The starting design is a 92-residue helical minibinder set against a four helix bundle protein from Clostridium.

Target sequence: MIKQINTEDKNYLESIKAEDIVIKDFRKLRAYQLSLELIKKIIVIANKLPKYETYVLKDQIIRASYGVSAQIAEGNGGLYTKREIQFCSTATASLCEVQAWLDICLLNNYITSEEQIQIEKIAIEIKSLLVTYVRGLLQ

Starting binder: MSERKARLLVLFMELLLILSQRGIRREIFLEVYSAMMSFQRNPDPEAFVEELIKLAERAVDVSPDPEKTREELKPNMEALREERREIREERQ

Predicted structure:
């Protein structure tokens, strides 16, 4: 985790005006709201996993899904546009990790193809919203 | 973070979105994830861009519909190749 303000971030802070500072509420972001729905569905699946999967599959898929929401919230709460892109990119990577764990769940018959499709639809929508958001930050 | 790093992260996110929509296999996702983690730990824009291009090309080859996947990835791949060209020119 980066704990220092680098020169580029310092220059950005010095260039902004007080009236241009917008304090965002990440709870209003559709991407964040969908990430909570993703977690809810992942928890349902995780609770159905065999006991012997507790420390690998269950732990990993839950951690990745929680990471999506945390990264979106952390990125949206900052004043630094470039840091928002970094957190959004990390959230996107975590979504891919969730999808990879879902493949393993399907391979082992822990979920049905319909369950995987429903959850992946949400994951892809979150990715799409994040891409659109960061494209706007670059313009 | 430099402007190049920001552009590369957006291209990374776009790549992952397109691959997700094309049903690309799990091992490709894990390799993309690994490339991202390596880039964050030790930022090397040229190595990152090279890895993303390589992974995108392999994703096309293993895709259920390679021609469709190639078409959808074309703008992203062109942008990645342009970034690579710029980085190499700066080293000359």

Every structure here is a model of the two proteins together, and every binding outcome is a prediction drawn from it, not a measurement.

Binder helix 1 lays L9, V10, F12, M13, L16 and L17 across two helical stretches of the target, I85 to C96 and I124 to L138. Beside this nonpolar strip, binder E14 forms a salt bridge with target R135. Binder helix 2 runs alongside, covering the target from S89 to I104.

## Variant 1

The mutations are S2->H and S20->Y. Binder S2 makes a backbone hydrogen bond with target E8, while S20 touches target I124 and hydrogen-bonds to K127. Together they make predicted binding much weaker. The binder cannot be placed reliably. Tyrosine may crowd the serine's site, but neither mutation is tested alone.

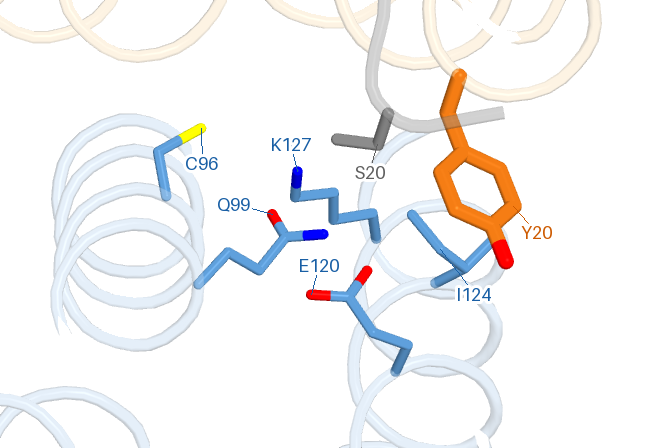
S20->Y near target I124 and K127, with the old side chain gray, the new one orange and target residues blue. Dashes in these pictures mark polar contacts in a single prediction; the text follows the consensus of the predictions, so the two can differ.

## Variant 2

L17->Y replaces a leucine resting on target K127, S128 and V131. As a result, predicted affinity decreases. The tyrosine reaches target I124 but leaves V131, and binder F29 loses target Q99. The ring probably fits this spot less closely than leucine.

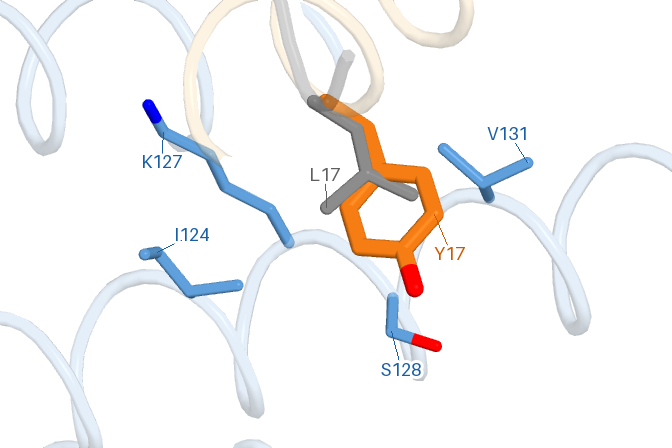
L17->Y beside target I124, K127, S128 and V131.

## Variant 3

Y33->L changes a helix 2 residue lying against target A93. Swapping in leucine is expected to leave an about equally good binder. The contact persists, suggesting that it needs no aromatic ring. The reference keeps tyrosine.

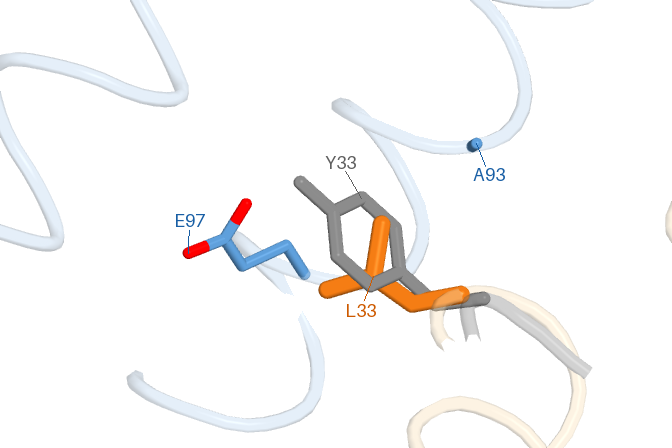
Y33->L with target A93 and E97.

## Variant 4

E3->R alters a residue grazing target K82, and L9->Q one seated on target I85, Q86 and S89. Within the binder, these changes decrease computed affinity. R3 only brushes target E8, Q9 loses target I85, and binder M1 and M36 also lose packing. A polar amide is plausibly a poor partner for isoleucine, though R3 may contribute.

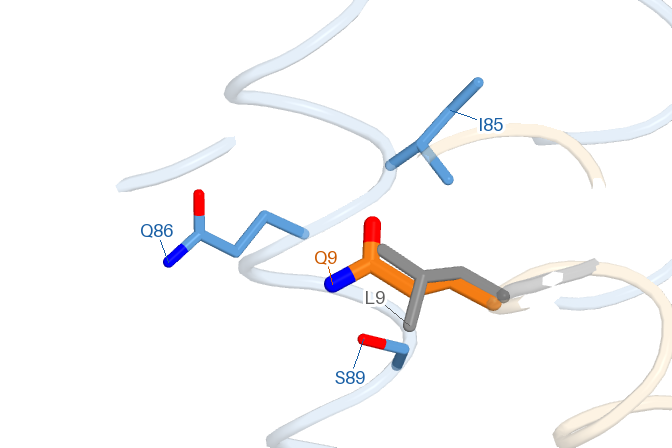
L9->Q against target I85, Q86 and S89.

## Variant 5

V10->A shortens a side chain touching target I85, V134 and L138, while L16->W enlarges one touching target T92 and C96. The pair makes modelled binding far weaker, and no dependable arrangement emerges. Lost nonpolar contact at position 10, crowding at 16, or both could be responsible.

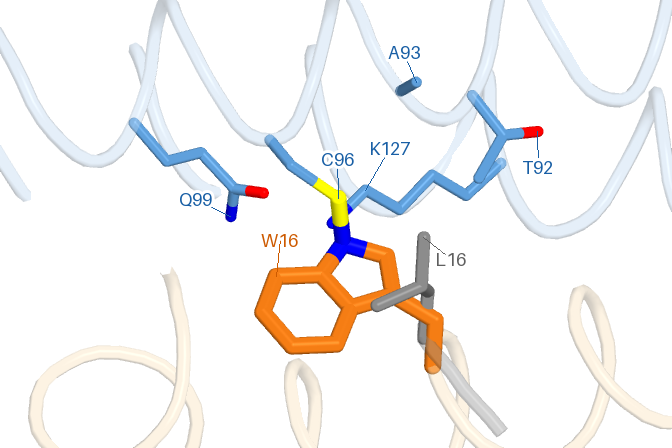
L16->W among target T92, A93, C96, Q99 and K127.

## Variant 6

F29->L removes a ring lying on target C96 and Q99. With this mutation, predicted affinity roughly holds. L29 has no lasting contact with the target, so the ring's packing seems to add little. The starting design remains the reference.

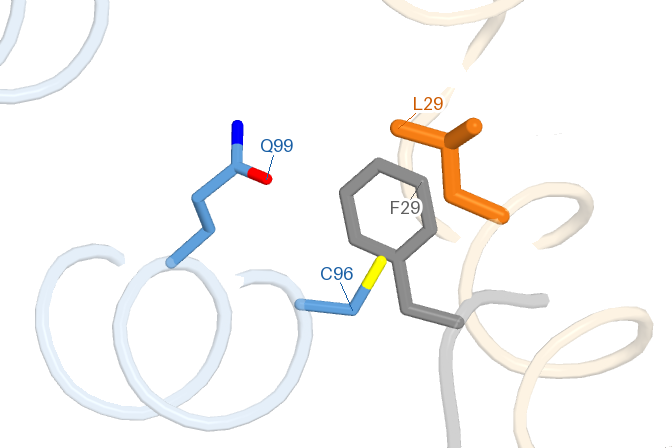
F29->L near target C96 and Q99.

## Variant 7

M36->H changes a residue touching target S89, and R85->E reverses a charge on helix 4, which makes no steady contact from this position. Swapping in both is predicted to give a stronger binder. H36 hydrogen-bonds to target S89 and packs against S89, T90 and A93, while E85 stays off the interface. Binder R25 gains salt bridges to target D103 and E120, although R26 leaves target A100. Histidine plausibly suits this hydroxyl-bearing patch, but its effect is not separated from the charge reversal. Both mutations enter the reference.

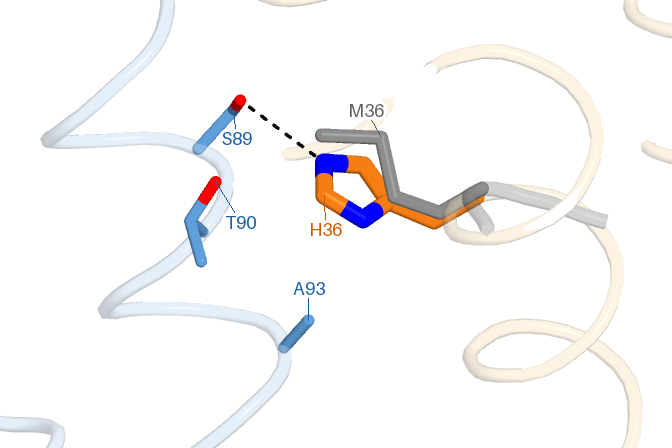
M36->H beside target S89, T90 and A93.

## Variant 8

A6->H and L9->K lie close together on helix 1, where A6 skims target I85 and L138 and L9 covers target I85, Q86 and S89. These changes sharply decrease the binder's predicted affinity. The model cannot settle on a binding geometry. Added bulk and charge around target I85 may be unfavorable.

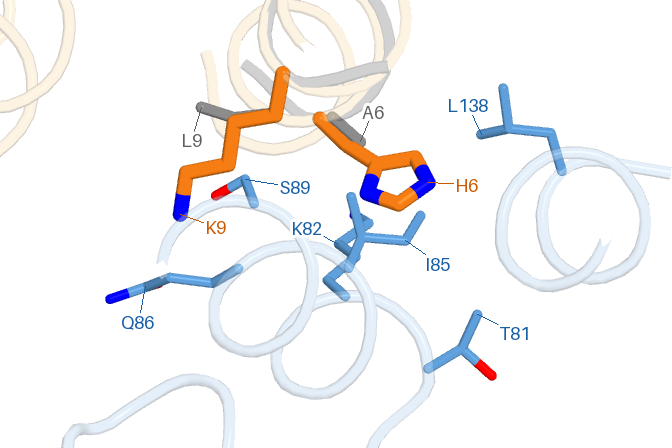
L9->K and A6->H, laid onto the earlier design's pose, near target I85, Q86, S89 and L138.

## Variant 9

A47->G affects a helix 3 residue with no persistent target contact. It makes predicted binding essentially no different. Glycine likewise stays off the interface, which probably explains the result, though binder R26 regains target A100. The mutation is not kept.

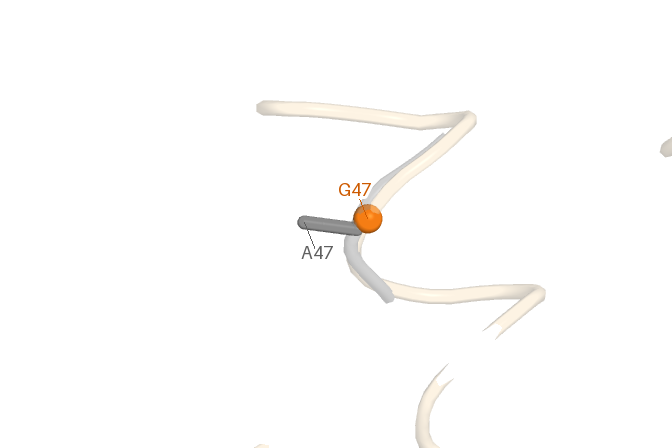
A47->G, with no target residue near enough to draw.

## Variant 10

V10->L is paired with Y33->L. In the reference, V10 touches target I85, V134 and L138, and Y33 touches target A93 and E97, hydrogen-bonding to the latter. As a result of the pair, computed affinity increases. L10 trades target I85 for R135, and L33 gives up the hydrogen bond but adds target C96. Binder E14 gains target V131, while L30 loses target A100. Because Y33->L alone is neutral in an earlier background, the longer reach at position 10 is the likelier cause. Both are carried forward.

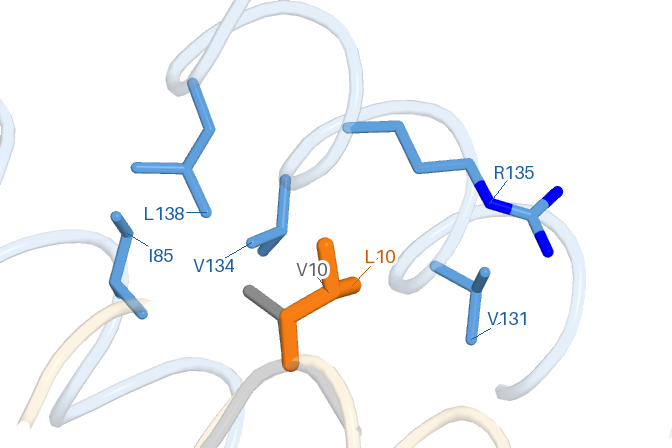
V10->L among target I85, V131, V134, R135 and L138.

## Variant 11

E14->A removes the side chain that touches target V131 and pairs with R135. H36->V removes the one that hydrogen-bonds to target S89 and touches T90. Swapping in both is expected to leave a far weaker binder. No trustworthy complex results, perhaps because neither replacement can supply the polar interactions that help position the helices.

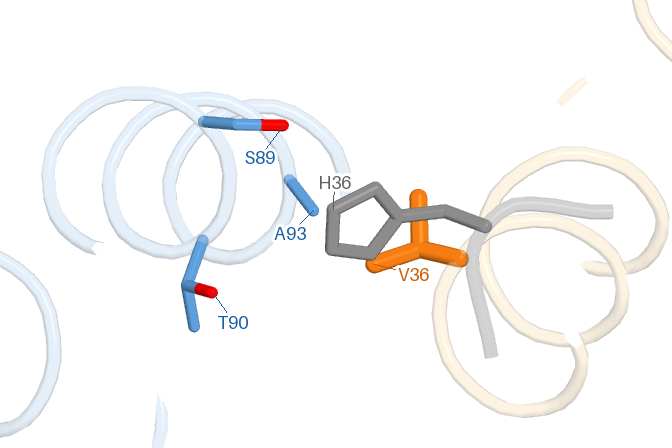
H36->V with target S89, T90 and A93.

## Variant 12

L10->F enlarges the residue on target V134, R135 and L138, and H36->Q replaces the partner of target S89 and T90. Within the binder, these changes decrease modelled affinity. F10 adds target V131, but Q36 only grazes its patch. Binder E14 loses its packing against target V131 and R135, and F12 leaves target S89. The new ring may displace its neighbors, or glutamine may fit less well than histidine.

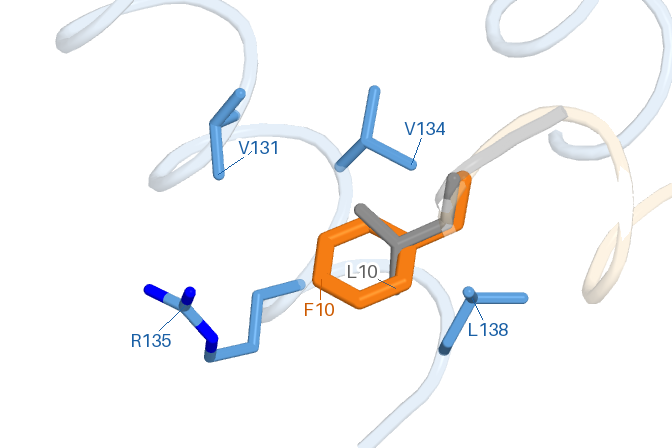
L10->F against target V131, V134, R135 and L138.

## Variant 13

M13->Y alters the center of the interface, where methionine nestles among target C88, S89, T92, L130, V131 and V134. The mutation makes predicted binding much weaker, and the binder's placement becomes uncertain. This largely nonpolar pocket probably accepts a slim, flexible chain but not a rigid ring with a hydroxyl.

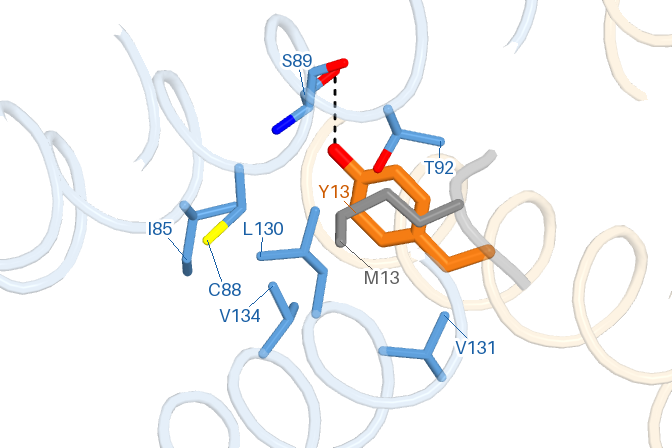
M13->Y amid target C88, S89, T92, L130, V131 and V134.

## Variant 14

R7->L, at a residue just brushing target L138, accompanies M13->Y in the same central pocket. As a result, predicted affinity falls steeply. Again there is no reliable bound structure. Tyrosine alone produces such a loss, and L7 evidently does not rescue it.

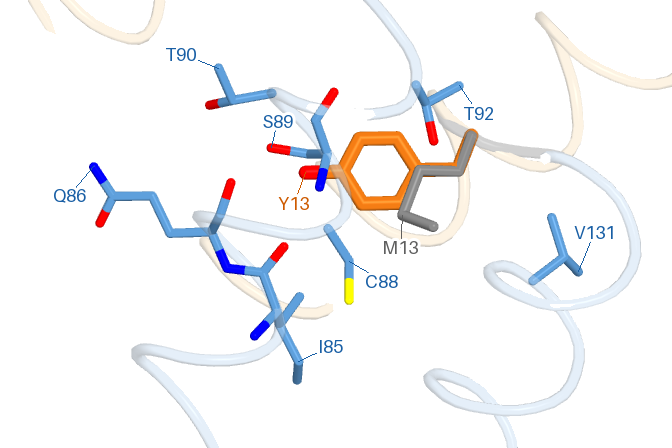
M13->Y, laid onto the earlier design's pose, near target C88, S89, T92 and V131.

## Variant 15

L17->A trims the residue on target K127, S128 and V131, while S20->F replaces the serine that meets target I124 and hydrogen-bonds to K127. Swapping these in is predicted to leave a much weaker binder. A17 loses steady contact, and F20 lies against target C96, Q99 and K127. Binder R25 loses its salt bridges, and E14 leaves target V131. The ring's new packing apparently cannot make up for these losses.

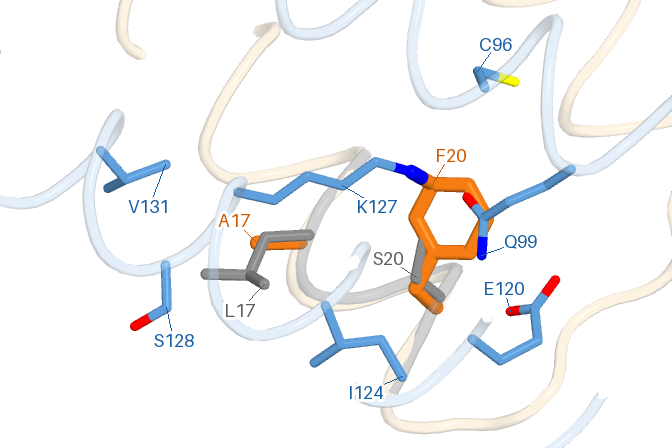
S20->F and L17->A with target C96, Q99, I124, K127, S128 and V131.

## Variant 16

L9->Y puts a ring where leucine meets target I85, Q86 and S89. The change does not appreciably alter the binder's computed affinity. Tyrosine keeps the same partners, although binder F12 loses target S89 and R25 its bridge to target E120. Position 9 seems to tolerate bulk if target I85 stays covered. The reference retains leucine.

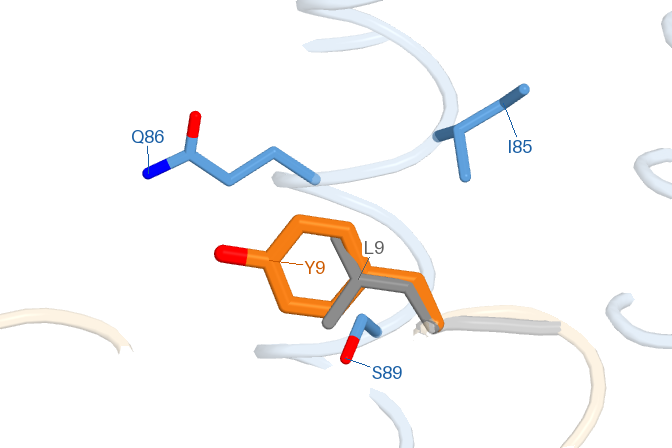
L9->Y beside target I85, Q86 and S89.

## Variant 17

E14->L replaces the glutamate that touches target V131 and pairs with R135, and Q40->E changes a hydrogen-bond partner of target T90. Together they make modelled binding far weaker. L14 keeps only target V131, E40 bonds to target Q86 instead, and binder L17 slips off target V131. The missing salt bridge is a likely cause, though the new charge at 40 may also matter.

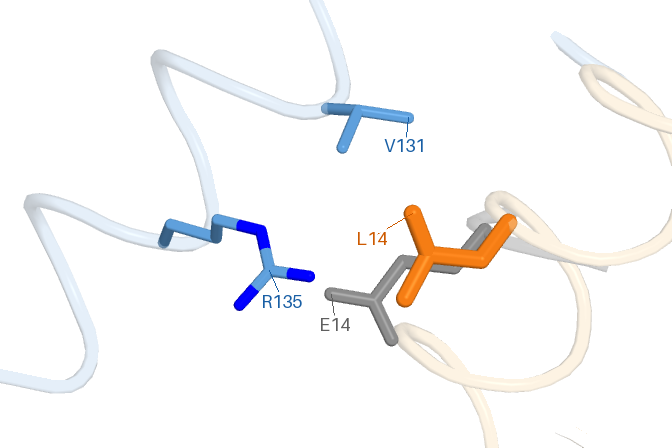
E14->L near target V131 and R135.

## Variant 18

L16->S puts a small polar residue where leucine rests on target T92 and C96. As a result, predicted affinity increases. S16 hydrogen-bonds to target K127, and binder F12, L30 and V32 gain packing against target T92, A100 and C96, respectively. Binder L33 loses target C96, and Q40 its bond to target T90. Besides adding a hydrogen bond, serine may let the neighboring side chains settle more closely. This variant becomes the reference.

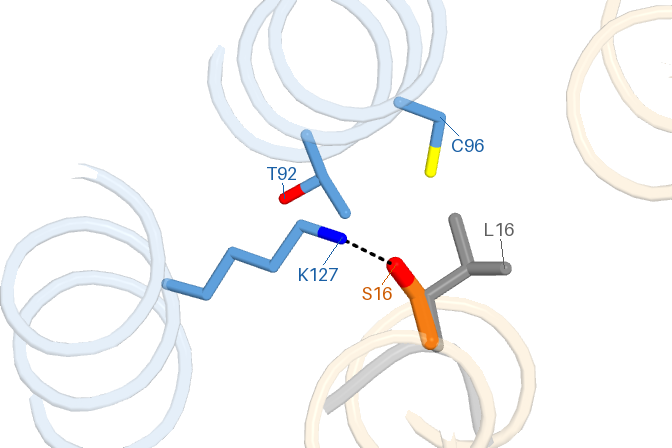
L16->S with target T92, C96 and K127.

## Variant 19

F12->N replaces the ring on target T92 and A93, and E14->D shortens the acid that meets target V131 and R135. Swapping in both is expected to leave a far weaker binder. N12 has no lasting contact, and D14 keeps the salt bridge but loses its packing. New hydrogen bonds from binder H36 and Q40 to target T90 do not compensate, which suggests that packing at one or both mutated positions matters.

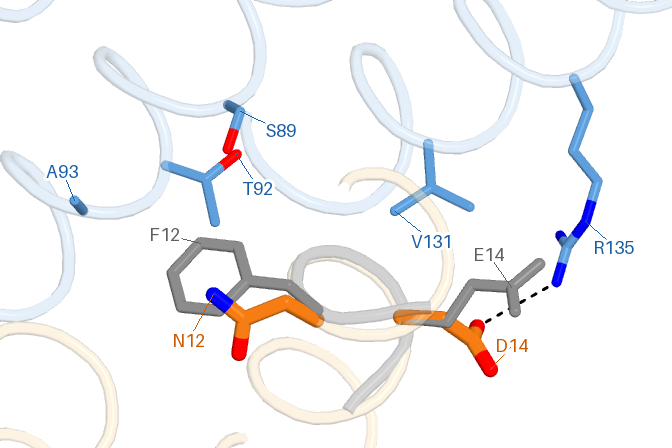
E14->D and F12->N near target S89, T92, A93, V131 and R135.

## The resulting design

The best design is variant 18: MSERKARLLLLFMELSLILSQRGIRREIFLEVLSAHMSFQRNPDPEAFVEELIKLAERAVDVSPDPEKTREELKPNMEALREEREEIREERQ

It carries V10->L, L16->S, Y33->L, M36->H and R85->E. Its interface is modelled with confidence, and it is predicted to bind far better than the starting design.

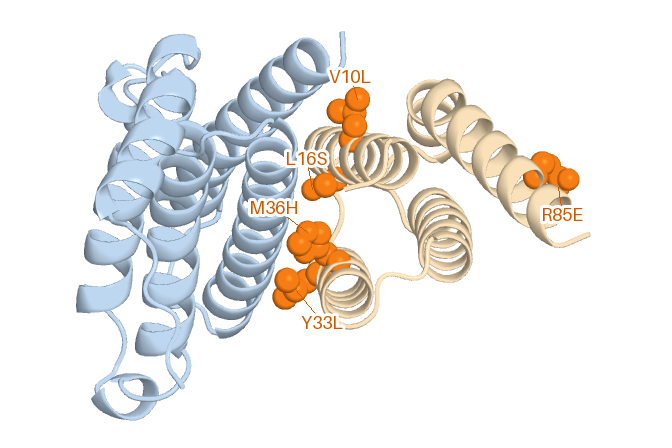
The final complex, with the target pale blue, the binder pale orange and side chains that differ from the start as orange spheres.

## What this target wants

The predictions favor a nonpolar strip on binder helix 1, with side chains sized to their sites. Methionine at 13 fills the central pocket and leucine at 17 covers target V131, and tyrosine is disfavored at both. Leucine appears to suit position 10, against target V134 and L138, as phenylalanine does position 12, over target T92 and A93. Position 9 accepts leucine or tyrosine, while positions 29 and 33 accept leucine in place of their rings.

Around that strip, the models favor well-placed polar groups: glutamate at 14 to both pack against and pair with target R135, serines at 16 and 20 for target K127, and histidine at 36 for target S89. They argue against glutamine or lysine at 9, large rings at 16 or 20, shortened side chains at 10, 12, 14 or 17, and removal of the acid at 14, although these cautions all rest on paired mutations.